# Editing a minibinder against NADH-quinone oxidoreductase subunit C

The site studied here, on NADH-quinone oxidoreductase subunit C from Chloroflexota, poses a problem of mixed chemistry. A helix and a nearby strand present nonpolar side chains, while an acidic loop and several charged helix residues lie close by. A binder has to cover the oily surface without burying polar groups that then lack a partner.

Target sequence: MLATDDAVVHAERLPEVARYLRDTLGYTYLSNITAVDYIADGVIELVYHFYSLQGGPPLVVKTRVPRDNPSVPSLTPEWPGADLQEREAYDLYGVIFPGHPDLRRVYMWEEFEGFPMRKDFPKQGDKYLASEDEE

Starting binder, a 92-residue minibinder: DDFFASLDDEDLEEIISVLFKLFKNQLAAKGSAKDIDKEDFKEAFKEAKKKGIDDIDDIVDFFKEKLGLSDEEAEILKSALEFAALIVEYSQ

Folding the sequences together gives this model.
């Protein structure tokens, strides 16, 4: 397991943890969702920063999903501010967010193949596609 | 109700770190000037476990005396312990 001082939970439990933070501990503001590709460990890690409106440092919650089929329930239905950041993780890392109302690319065009922030993404993205077309 | 019963020994160090961070964050958010050393916190936790103090309310009372917490600071610790227990359940 990747070492961390932050809470790590199973992806399917993330909405329940987020609700507890919001409703019980007063962490009502979800400020950041970041994806990290740990290719050597075969996972993509999602990092969520929750803030209290009373101030203070964020509470960080992480989840780790299989790199081959990364799926994390969407928080967008209850935290509308998650919308663009979940779409960014989908666009750049290929993470699927079940429950997202309109999951689509943000930076890459529609026909773009692959996920450019993944560690094994070719440095010249269309180079390998041209080679594979020869076959 | 038995906090340590939900933890194996290998996970204890990790959950102490999560708990300490949450407790400090919540103290700062509530305007407490309390400064709690991480090693003192860790030692109090080990002592509670050694003494068989395992119910969350009893752990809070122990820490309140050991670390000199106010009633308000003790309530913050209780909330942090409840979250730590949730994280343990949802990290398995």
């Amino acid at each position: 397991m990747l070492a961390t001082d932050d809470a790590v939970v199973h992806a399917e439990r993330l909405p329940e943890v987020a609700r507890y933070l919001r409703d019980t501990l007063g962490y009502t503001y979800l400020s950041n969702i970041t994806a990290v590709d740990y290719i050597a460990d075969g996972v993509i890690e999602l990092v969520y920063h929750f803030y209290s409106l009373q101030g203070g440092p964020p509470l960080v919650v992480k989840t780790r999903v299989p790199r081959d089929n990364p799926s994390v329930p969407s928080l967008t239905p209850e935290w509308p501010g998650a919308d663009l950041q979940e779409r960014e993780a989908y666009d750049l890392y290929g993470v699927i967010f079940p429950g997202h109302p309109d999951l689509r690319r943000v930076y890459m065009w529609e026909e773009f193949e692959g996920f450019p922030m993944r560690k094994d993404f070719p440095k010249q993205g269309d180079k390998y596609l041209a080679s594979e077309d020869e076959e | 109700d038995d906090f340590f019963a939900s933890l194996d020994d290998e996970d204890l160090e990790e959950i102490i770190s999560v708990l300490f961070k949450l407790f400090k964050n919540q103290l700062a958010a509530k305007g407490s000037a309390k400064d709690i050393d991480k090693e003192d916190f860790k030692e109090a936790f080990k002592e509670a476990k050694k003494k068989g103090i395992d119910d969350i309310d009893d752990i809070v009372d122990f820490f309140k005396e050991k670390l000199g917490l106010s009633d308000e600071e003790a309530e913050i610790l209780k909330s942090a312990l409840e979250f730590a227990a949730l994280i343990v359940e949802y990290s398995q």

All structures and binding outcomes described here were estimated by computation, and none was measured.

In the starting model, the binder's first helix ran past target Asp5, Asp6 and Ala7 and on toward Tyr27, Pro57 and Leu59. Its fourth helix and the loop after it lay along the target helix that carries Arg13, Val17 and Tyr20. Each mutant was made from the running best and compared with it. Edited residues always belong to the binder.

1. Ile87 to Ala was computed to be strongly unfavorable. From the fourth helix, the isoleucine had rested against target Ala7 and Val17, and with alanine there the binder could not be placed reliably. A lone methyl group probably left that nonpolar patch uncovered. The starting design remained the running best.

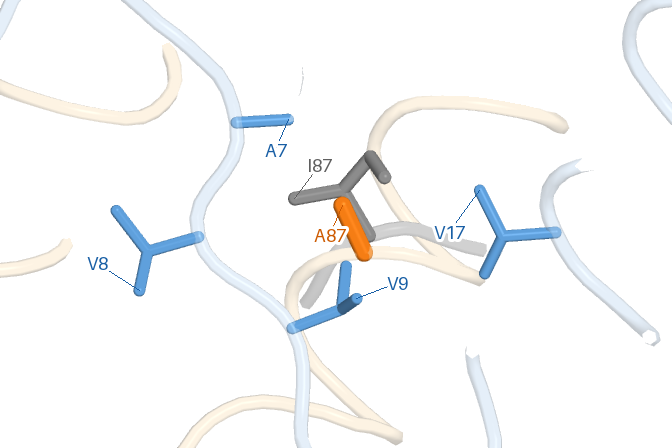
Ile87 to Ala beside target Ala7, Val8, Val9 and Val17, with the old side chain in gray, the new one in orange and target residues in blue. Throughout, dashed lines are the polar contacts of just the one model drawn; the description keeps to bonds found in a majority of the models.

2. Leu22 to Pro together with Tyr90 to Arg was computed to be unfavorable. Leu22, in the first helix, had contacted target Leu59. Tyr90, in the terminal loop, had covered target Val9, Arg13, Glu16 and Val17 and formed hydrogen bonds with His10 and Glu16. The mutant gave no trustworthy binding geometry. Proline may have distorted the helix, or arginine may have been repelled by target Arg13, but the pairing left the cause open. Neither edit was kept.

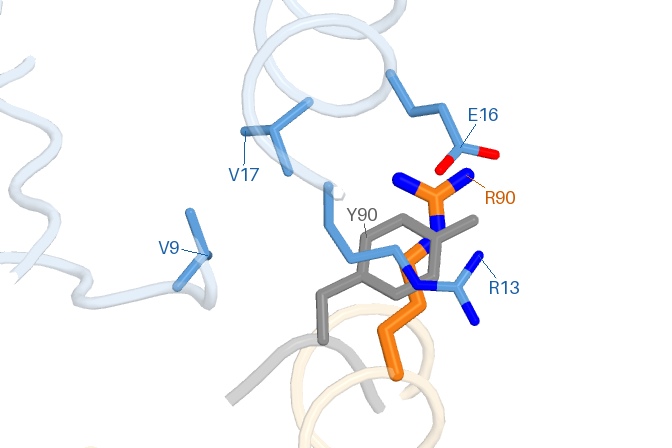
Tyr90 to Arg, overlaid on the earlier pose, with target Val9, Arg13, Glu16 and Val17.

3. Tyr90 to Pro, on its own, was computed to be favorable and became the running best. Proline gave up the tyrosine's broad contacts and only grazed target His10 and Arg13, while binder Leu22 lost its contact with Leu59. However, hydrogen bonds appeared from binder Lys21 to the backbone of target Asp5, and from binder Glu82 and the Ser79 backbone to target Tyr20. The benefit may therefore have been indirect, with a smaller, stiffer loop residue letting both helices settle differently.

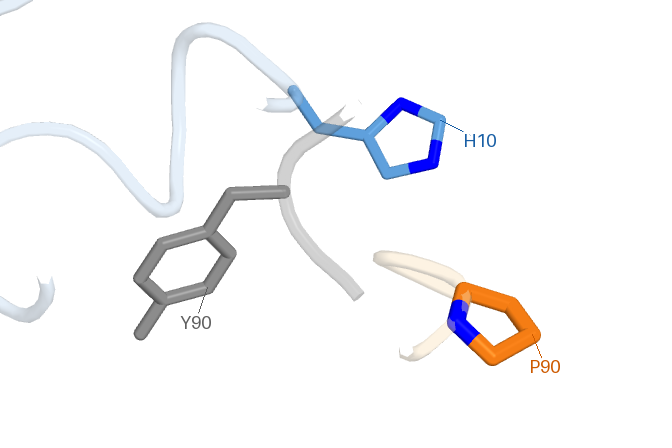
Tyr90 to Pro near target His10, with the earlier binder overlaid on the new pose.

4. Glu14 to Thr was computed to be neutral. The glutamate, in the first helix, had only brushed target Thr4, whereas threonine formed a hydrogen bond to that residue's backbone. Binder Asn25 also gained one to target Tyr27. Exposed hydrogen bonds often do little more than replace bonds to water, which may explain the lack of benefit. The edit was dropped.

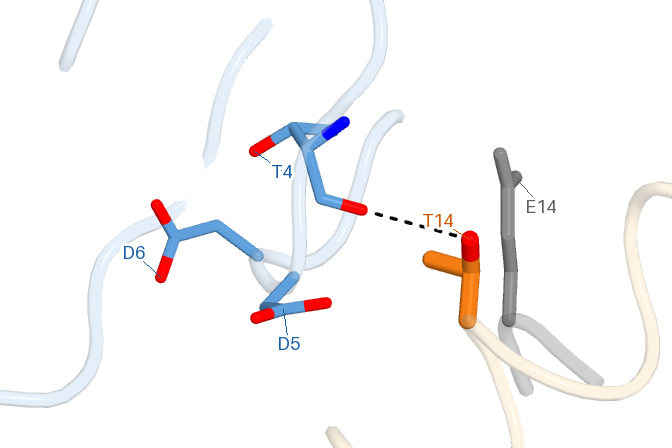
Glu14 to Thr beside target Thr4, Asp5 and Asp6.

5. Combining Glu14 to Thr with Gln26 to Arg was computed to be unfavorable. Gln26, in the first helix, had lain against target Leu25 and hydrogen-bonded to its backbone, and arginine kept the contact without the bond. Thr14 now only skimmed target Thr4 and Asp6. Elsewhere, binder Phe83 lost contact with target Ala7, and the Leu86 backbone gained a bond to Arg13. Since Thr14 alone had been neutral, the arginine was the likelier cause. The running best was unchanged.

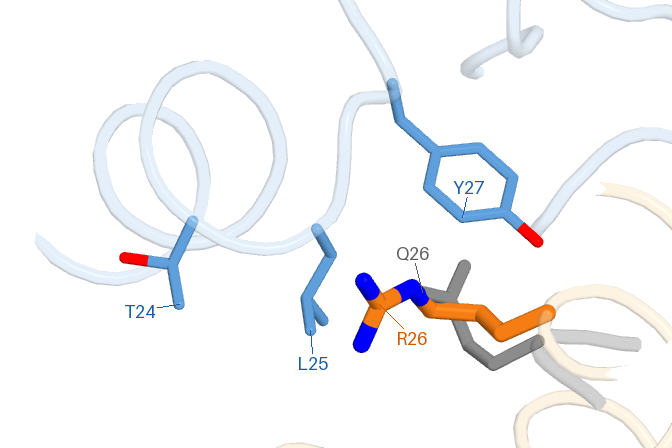
Gln26 to Arg with target Thr24, Leu25 and Tyr27.

6. Glu82 to Arg with Ser91 to Val was computed to be favorable, and both edits were carried forward. In the fourth helix, Arg82 leaned on target Tyr20 where glutamate had made a hydrogen bond. In the terminal loop, valine gave up the serine's bond to target Glu12 but stayed against His10 and Glu12 and also reached Arg13. The backbone of binder Pro90 gained a hydrogen bond to Arg13 as well. Arginine suits aromatic rings, and valine suits the carbon stems of charged side chains, so either could have helped.

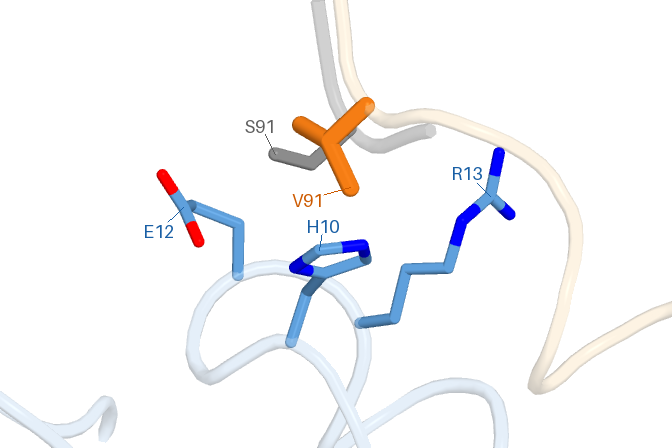
Ser91 to Val with target His10, Glu12 and Arg13.

7. Ser17 to Asp made no appreciable computed difference. The serine, in the first helix, had been in marginal contact with target Asp5, and aspartate made fuller contact. Any gain from that may have been offset by bringing two negative charges together. Serine was retained.

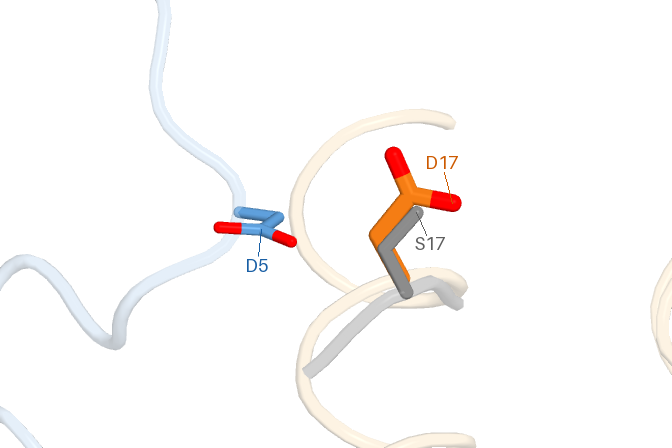
Ser17 to Asp next to target Asp5.

8. Val18 to Pro was also computed to be neutral. Proline sat against target Asp6 and Ala7, as valine had from the same place in the first helix. Binder Ser17 and Leu22 gained contacts with target Asp5 and Leu59, respectively, while Lys21 lost its bond to the Asp5 backbone and Ile87 drew away from Ala7 and Val17. These shifts apparently balanced out, and the edit was not kept.

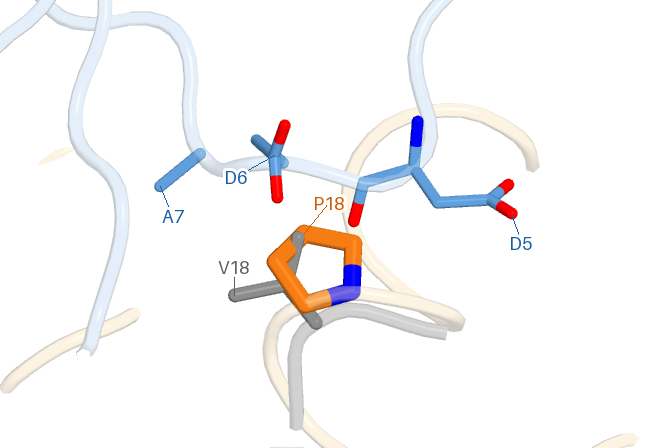
Val18 to Pro with target Asp5, Asp6 and Ala7.

9. Ala84 to Ile was computed to be favorable and joined the running best. Neither side chain at this fourth-helix position touched the target consistently, and the only other change was that binder Arg82 loosened its contact with target Tyr20. The contacts did not explain the result. The larger side chain might have improved packing within the binder, next to the interface residue Phe83.

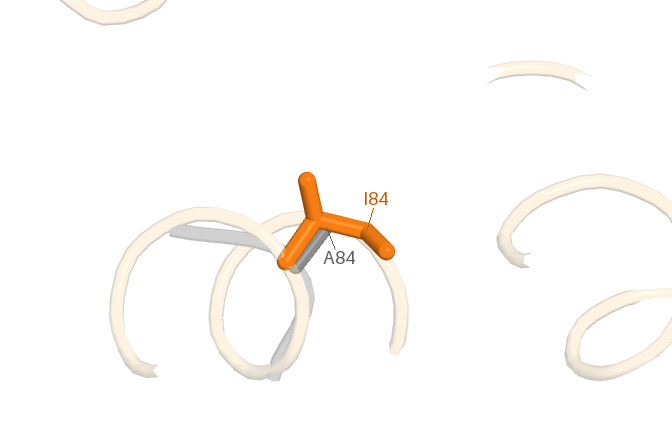
Ala84 to Ile, with no target residue close enough to be drawn.

10. Arg82 to Ile plus Phe83 to Val was computed to be strongly unfavorable. Arg82 had by then only skirted target Tyr20, but Phe83 had reached from the fourth helix into a hydrophobic pocket lined by target Ala7, Val17, Tyr20, Leu21, Leu25 and Leu59. No reliable complex emerged for the mutant. Valine was probably too short to fill the pocket, although the edit at position 82 could not be ruled out. Both were discarded.

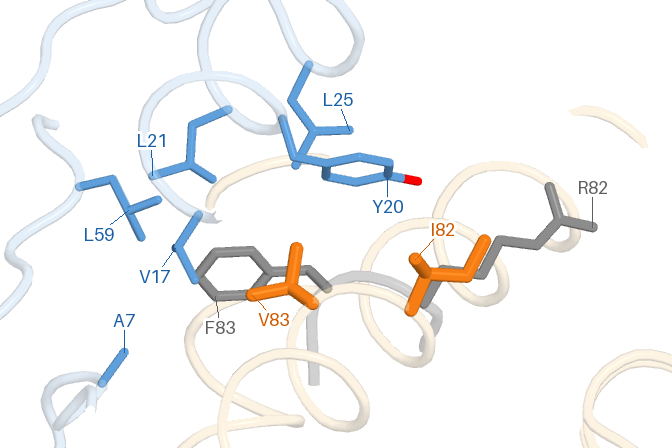
Phe83 to Val and Arg82 to Ile with target Ala7, Val17, Tyr20, Leu21, Leu25 and Leu59.

11. Lys21 to Leu with Phe83 to Asn was likewise computed to be strongly unfavorable. From the first helix, Lys21 had formed salt bridges with target Asp5 and Asp6 and a hydrogen bond to the Asp5 backbone. Leucine can make none of these, and asparagine offered a small polar group to the oily pocket that Phe83 had filled. The binder's position became uncertain, and either mismatch could have been responsible. Neither edit survived.

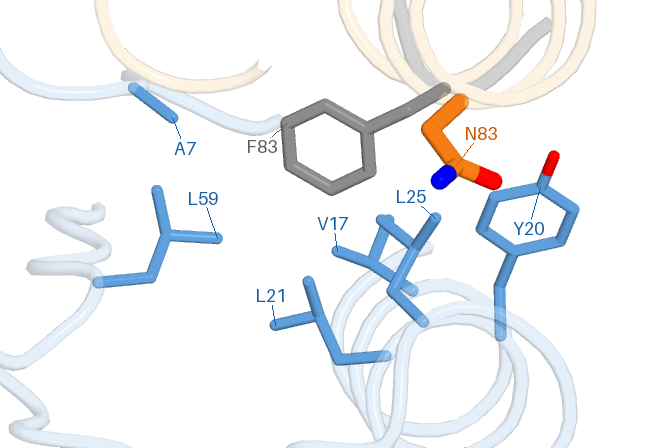
Phe83 to Asn, overlaid on the earlier pose, with target Ala7, Val17, Tyr20, Leu21, Leu25 and Leu59.

12. Lys21 to Glu alone was computed to be strongly unfavorable. The salt bridges to target Asp5 and Asp6 and the backbone hydrogen bond vanished, and the glutamate made no lasting contact with the target. Reversing the charge presumably turned attraction to the acidic loop into repulsion. Lysine stayed in the running best.

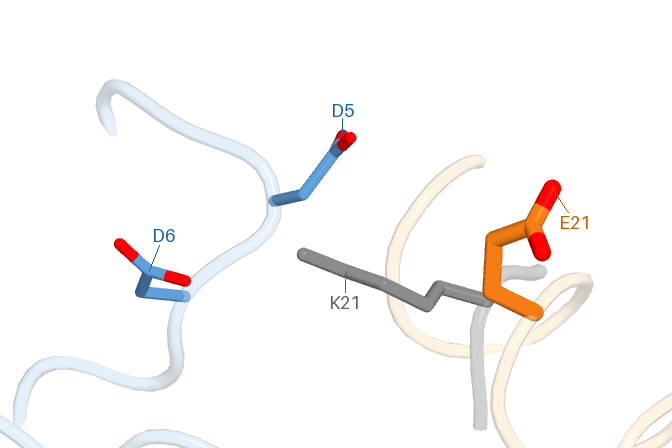
Lys21 to Glu with target Asp5 and Asp6.

13. Gln26 to Leu was computed to be unfavorable. Leucine lay against target Leu25 and Tyr27 but could not replace the glutamine's hydrogen bonds to the Leu25 backbone and to Tyr27. Binder Leu22 regained contact with target Leu59 while Phe83 lost it, and Lys21 lost its bond to the Asp5 backbone. Both arginine and leucine had now given up the bond to Leu25, suggesting that the glutamine's amide helped position the first helix. Glutamine was kept.

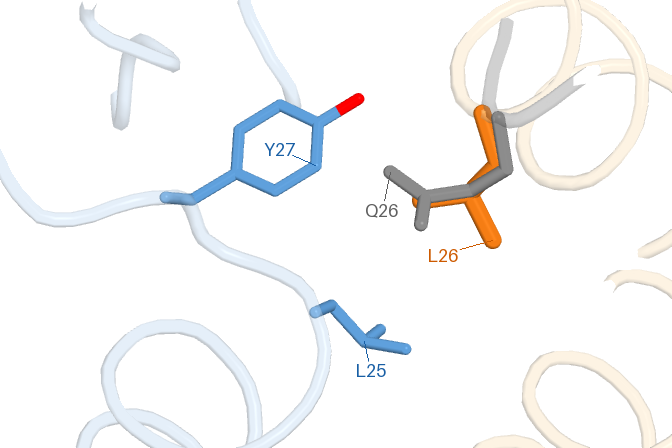
Gln26 to Leu beside target Leu25 and Tyr27.

14. Phe83 to Tyr was computed to be strongly unfavorable, though it added only a hydroxyl group. The ring still contacted target Ala7, Val17, Tyr20, Leu21 and Leu25 but no longer Leu59, and binder Lys21 again lost its bond to the Asp5 backbone. The pocket probably offered the hydroxyl neither room nor a partner. Along with the valine and asparagine mutants, this pointed to a need for a large, wholly nonpolar side chain, and phenylalanine remained.

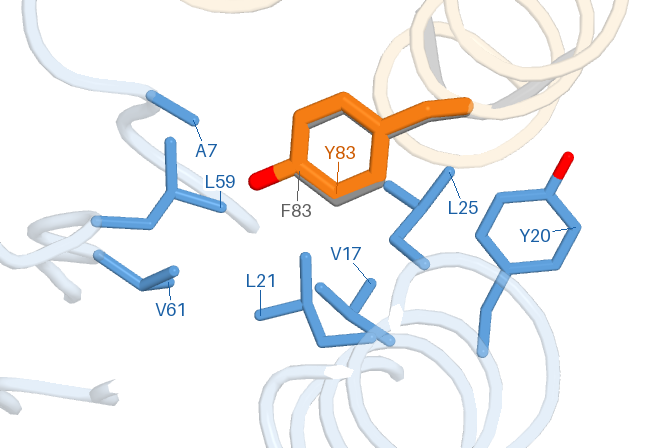
Phe83 to Tyr among target Ala7, Val17, Tyr20, Leu21, Leu25, Leu59 and Val61.

15. The pair Ala29 to Leu and Ile87 to Lys was computed to be unfavorable. Leu29, in the first helix, reached target Ser52 and Gln54, where alanine had only brushed Gln54. Lys87 kept the isoleucine's contact with target Ala7 and hydrogen-bonded to the Val8 backbone, but it left Val9 and Val17. Uncovering those valines was a plausible cause, in keeping with the alanine mutant at position 87, though Leu29 was never tested separately. The pair was set aside.

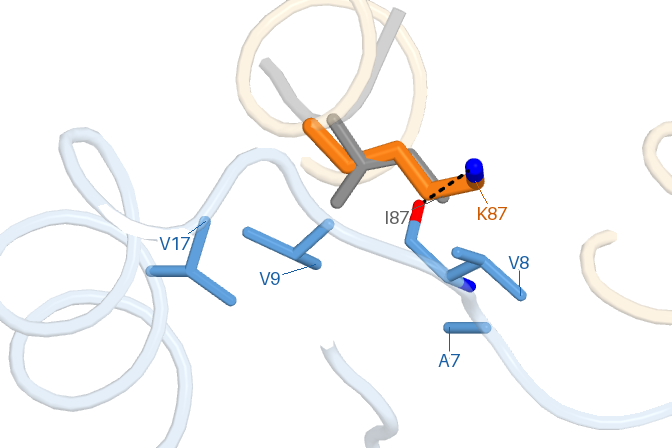
Ile87 to Lys with target Ala7, Val8, Val9 and Val17.

16. Asn25 to Phe was computed to be strongly unfavorable. The asparagine, in the first helix, had rested on target Pro57, and the mutant could not be modelled in a dependable position. Although aromatic rings often pair well with proline, this one may have been too bulky for the space beside the target loop. Asparagine was retained.

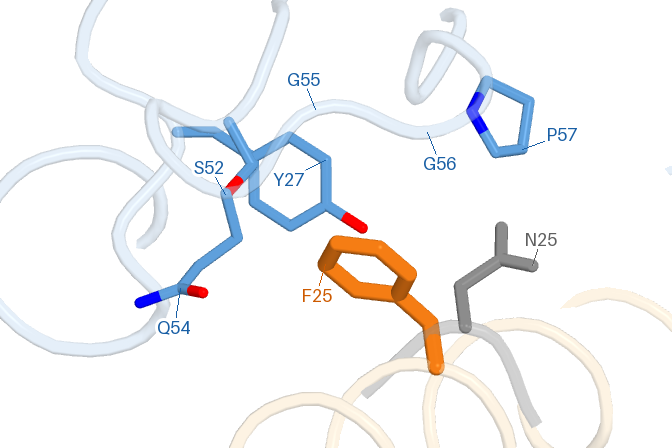
Asn25 to Phe with target Tyr27, Ser52, Gln54, Gly55, Gly56 and Pro57.

17. Glu14 to Ile together with Glu89 to Val was computed to be strongly unfavorable. Position 14 made only glancing contacts near target Thr4 before and after. In the terminal loop, Glu89 had lain along target Arg13 and formed a salt bridge with it, whereas valine hardly reached it. Binder Val91 also lost contact with target His10. The broken ion pair seemed the likelier cause, but the edits were not separated, and neither was kept.

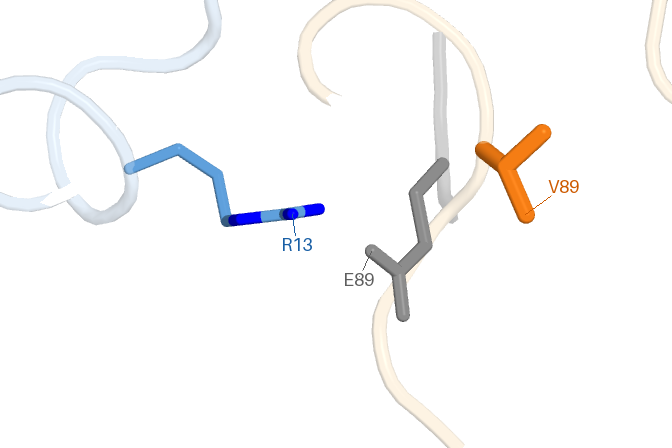
Glu89 to Val next to target Arg13.

18. Glu14 to Asn with Ser79 to Lys was computed to be favorable and became the running best. Asn14 hydrogen-bonded to the backbones of target Thr4 and Asp6, where glutamate had made only slight contact. In the fourth helix, Lys79 preserved the bond from its own backbone to target Tyr20 and added side-chain contact with Thr24. Removing a negative charge near the acidic loop may have helped, yet threonine had done that without benefit, and the credit could not be assigned to either edit.

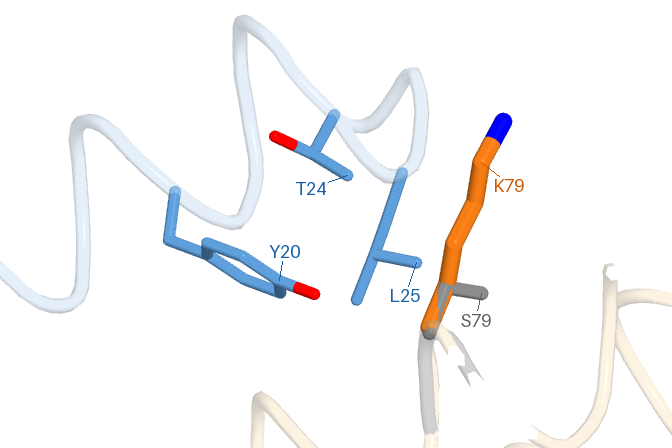
Ser79 to Lys with target Tyr20, Thr24 and Leu25.

That mutant was the best design overall. It carried Glu14 to Asn, Ser79 to Lys, Glu82 to Arg, Ala84 to Ile, Tyr90 to Pro and Ser91 to Val. Its interface was modelled with confidence, and its predicted binding was far more favorable than that of the starting design.

Final binder: DDFFASLDDEDLENIISVLFKLFKNQLAAKGSAKDIDKEDFKEAFKEAKKKGIDDIDDIVDFFKEKLGLSDEEAEILKKALRFIALIVEPVQ

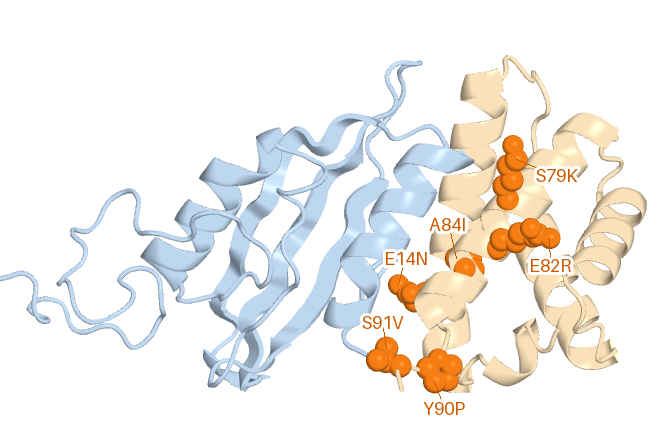
The whole final complex, with the target in pale blue, the binder in pale orange and the side chains that differ from the start as orange spheres.

Against this target, the predictions favored a hydrophobic center flanked by matched charges. In the center, they favored phenylalanine at binder position 83, filling the pocket around target Val17, Tyr20, Leu21, Leu25 and Leu59, and a sizable aliphatic residue such as isoleucine at 87, covering Val9 and Val17. On the flanks, they favored a positive side chain at 21 facing target Asp5 and Asp6 and, less certainly, a negative one at 89 facing Arg13. The amides of binder Asn25 and Gln26 were preferred to every replacement tried.

The predicted gains came from around this core, with proline at 90, isoleucine at 84, and the pairs Arg82 with Val91 and Asn14 with Lys79. The predictions argued against smaller or more polar residues at 83 and 87, an acid at 21, a bulky ring at 25, and giving up the hydrogen bonds at 26. Extra contacts at the exposed edge did not reliably improve predicted binding.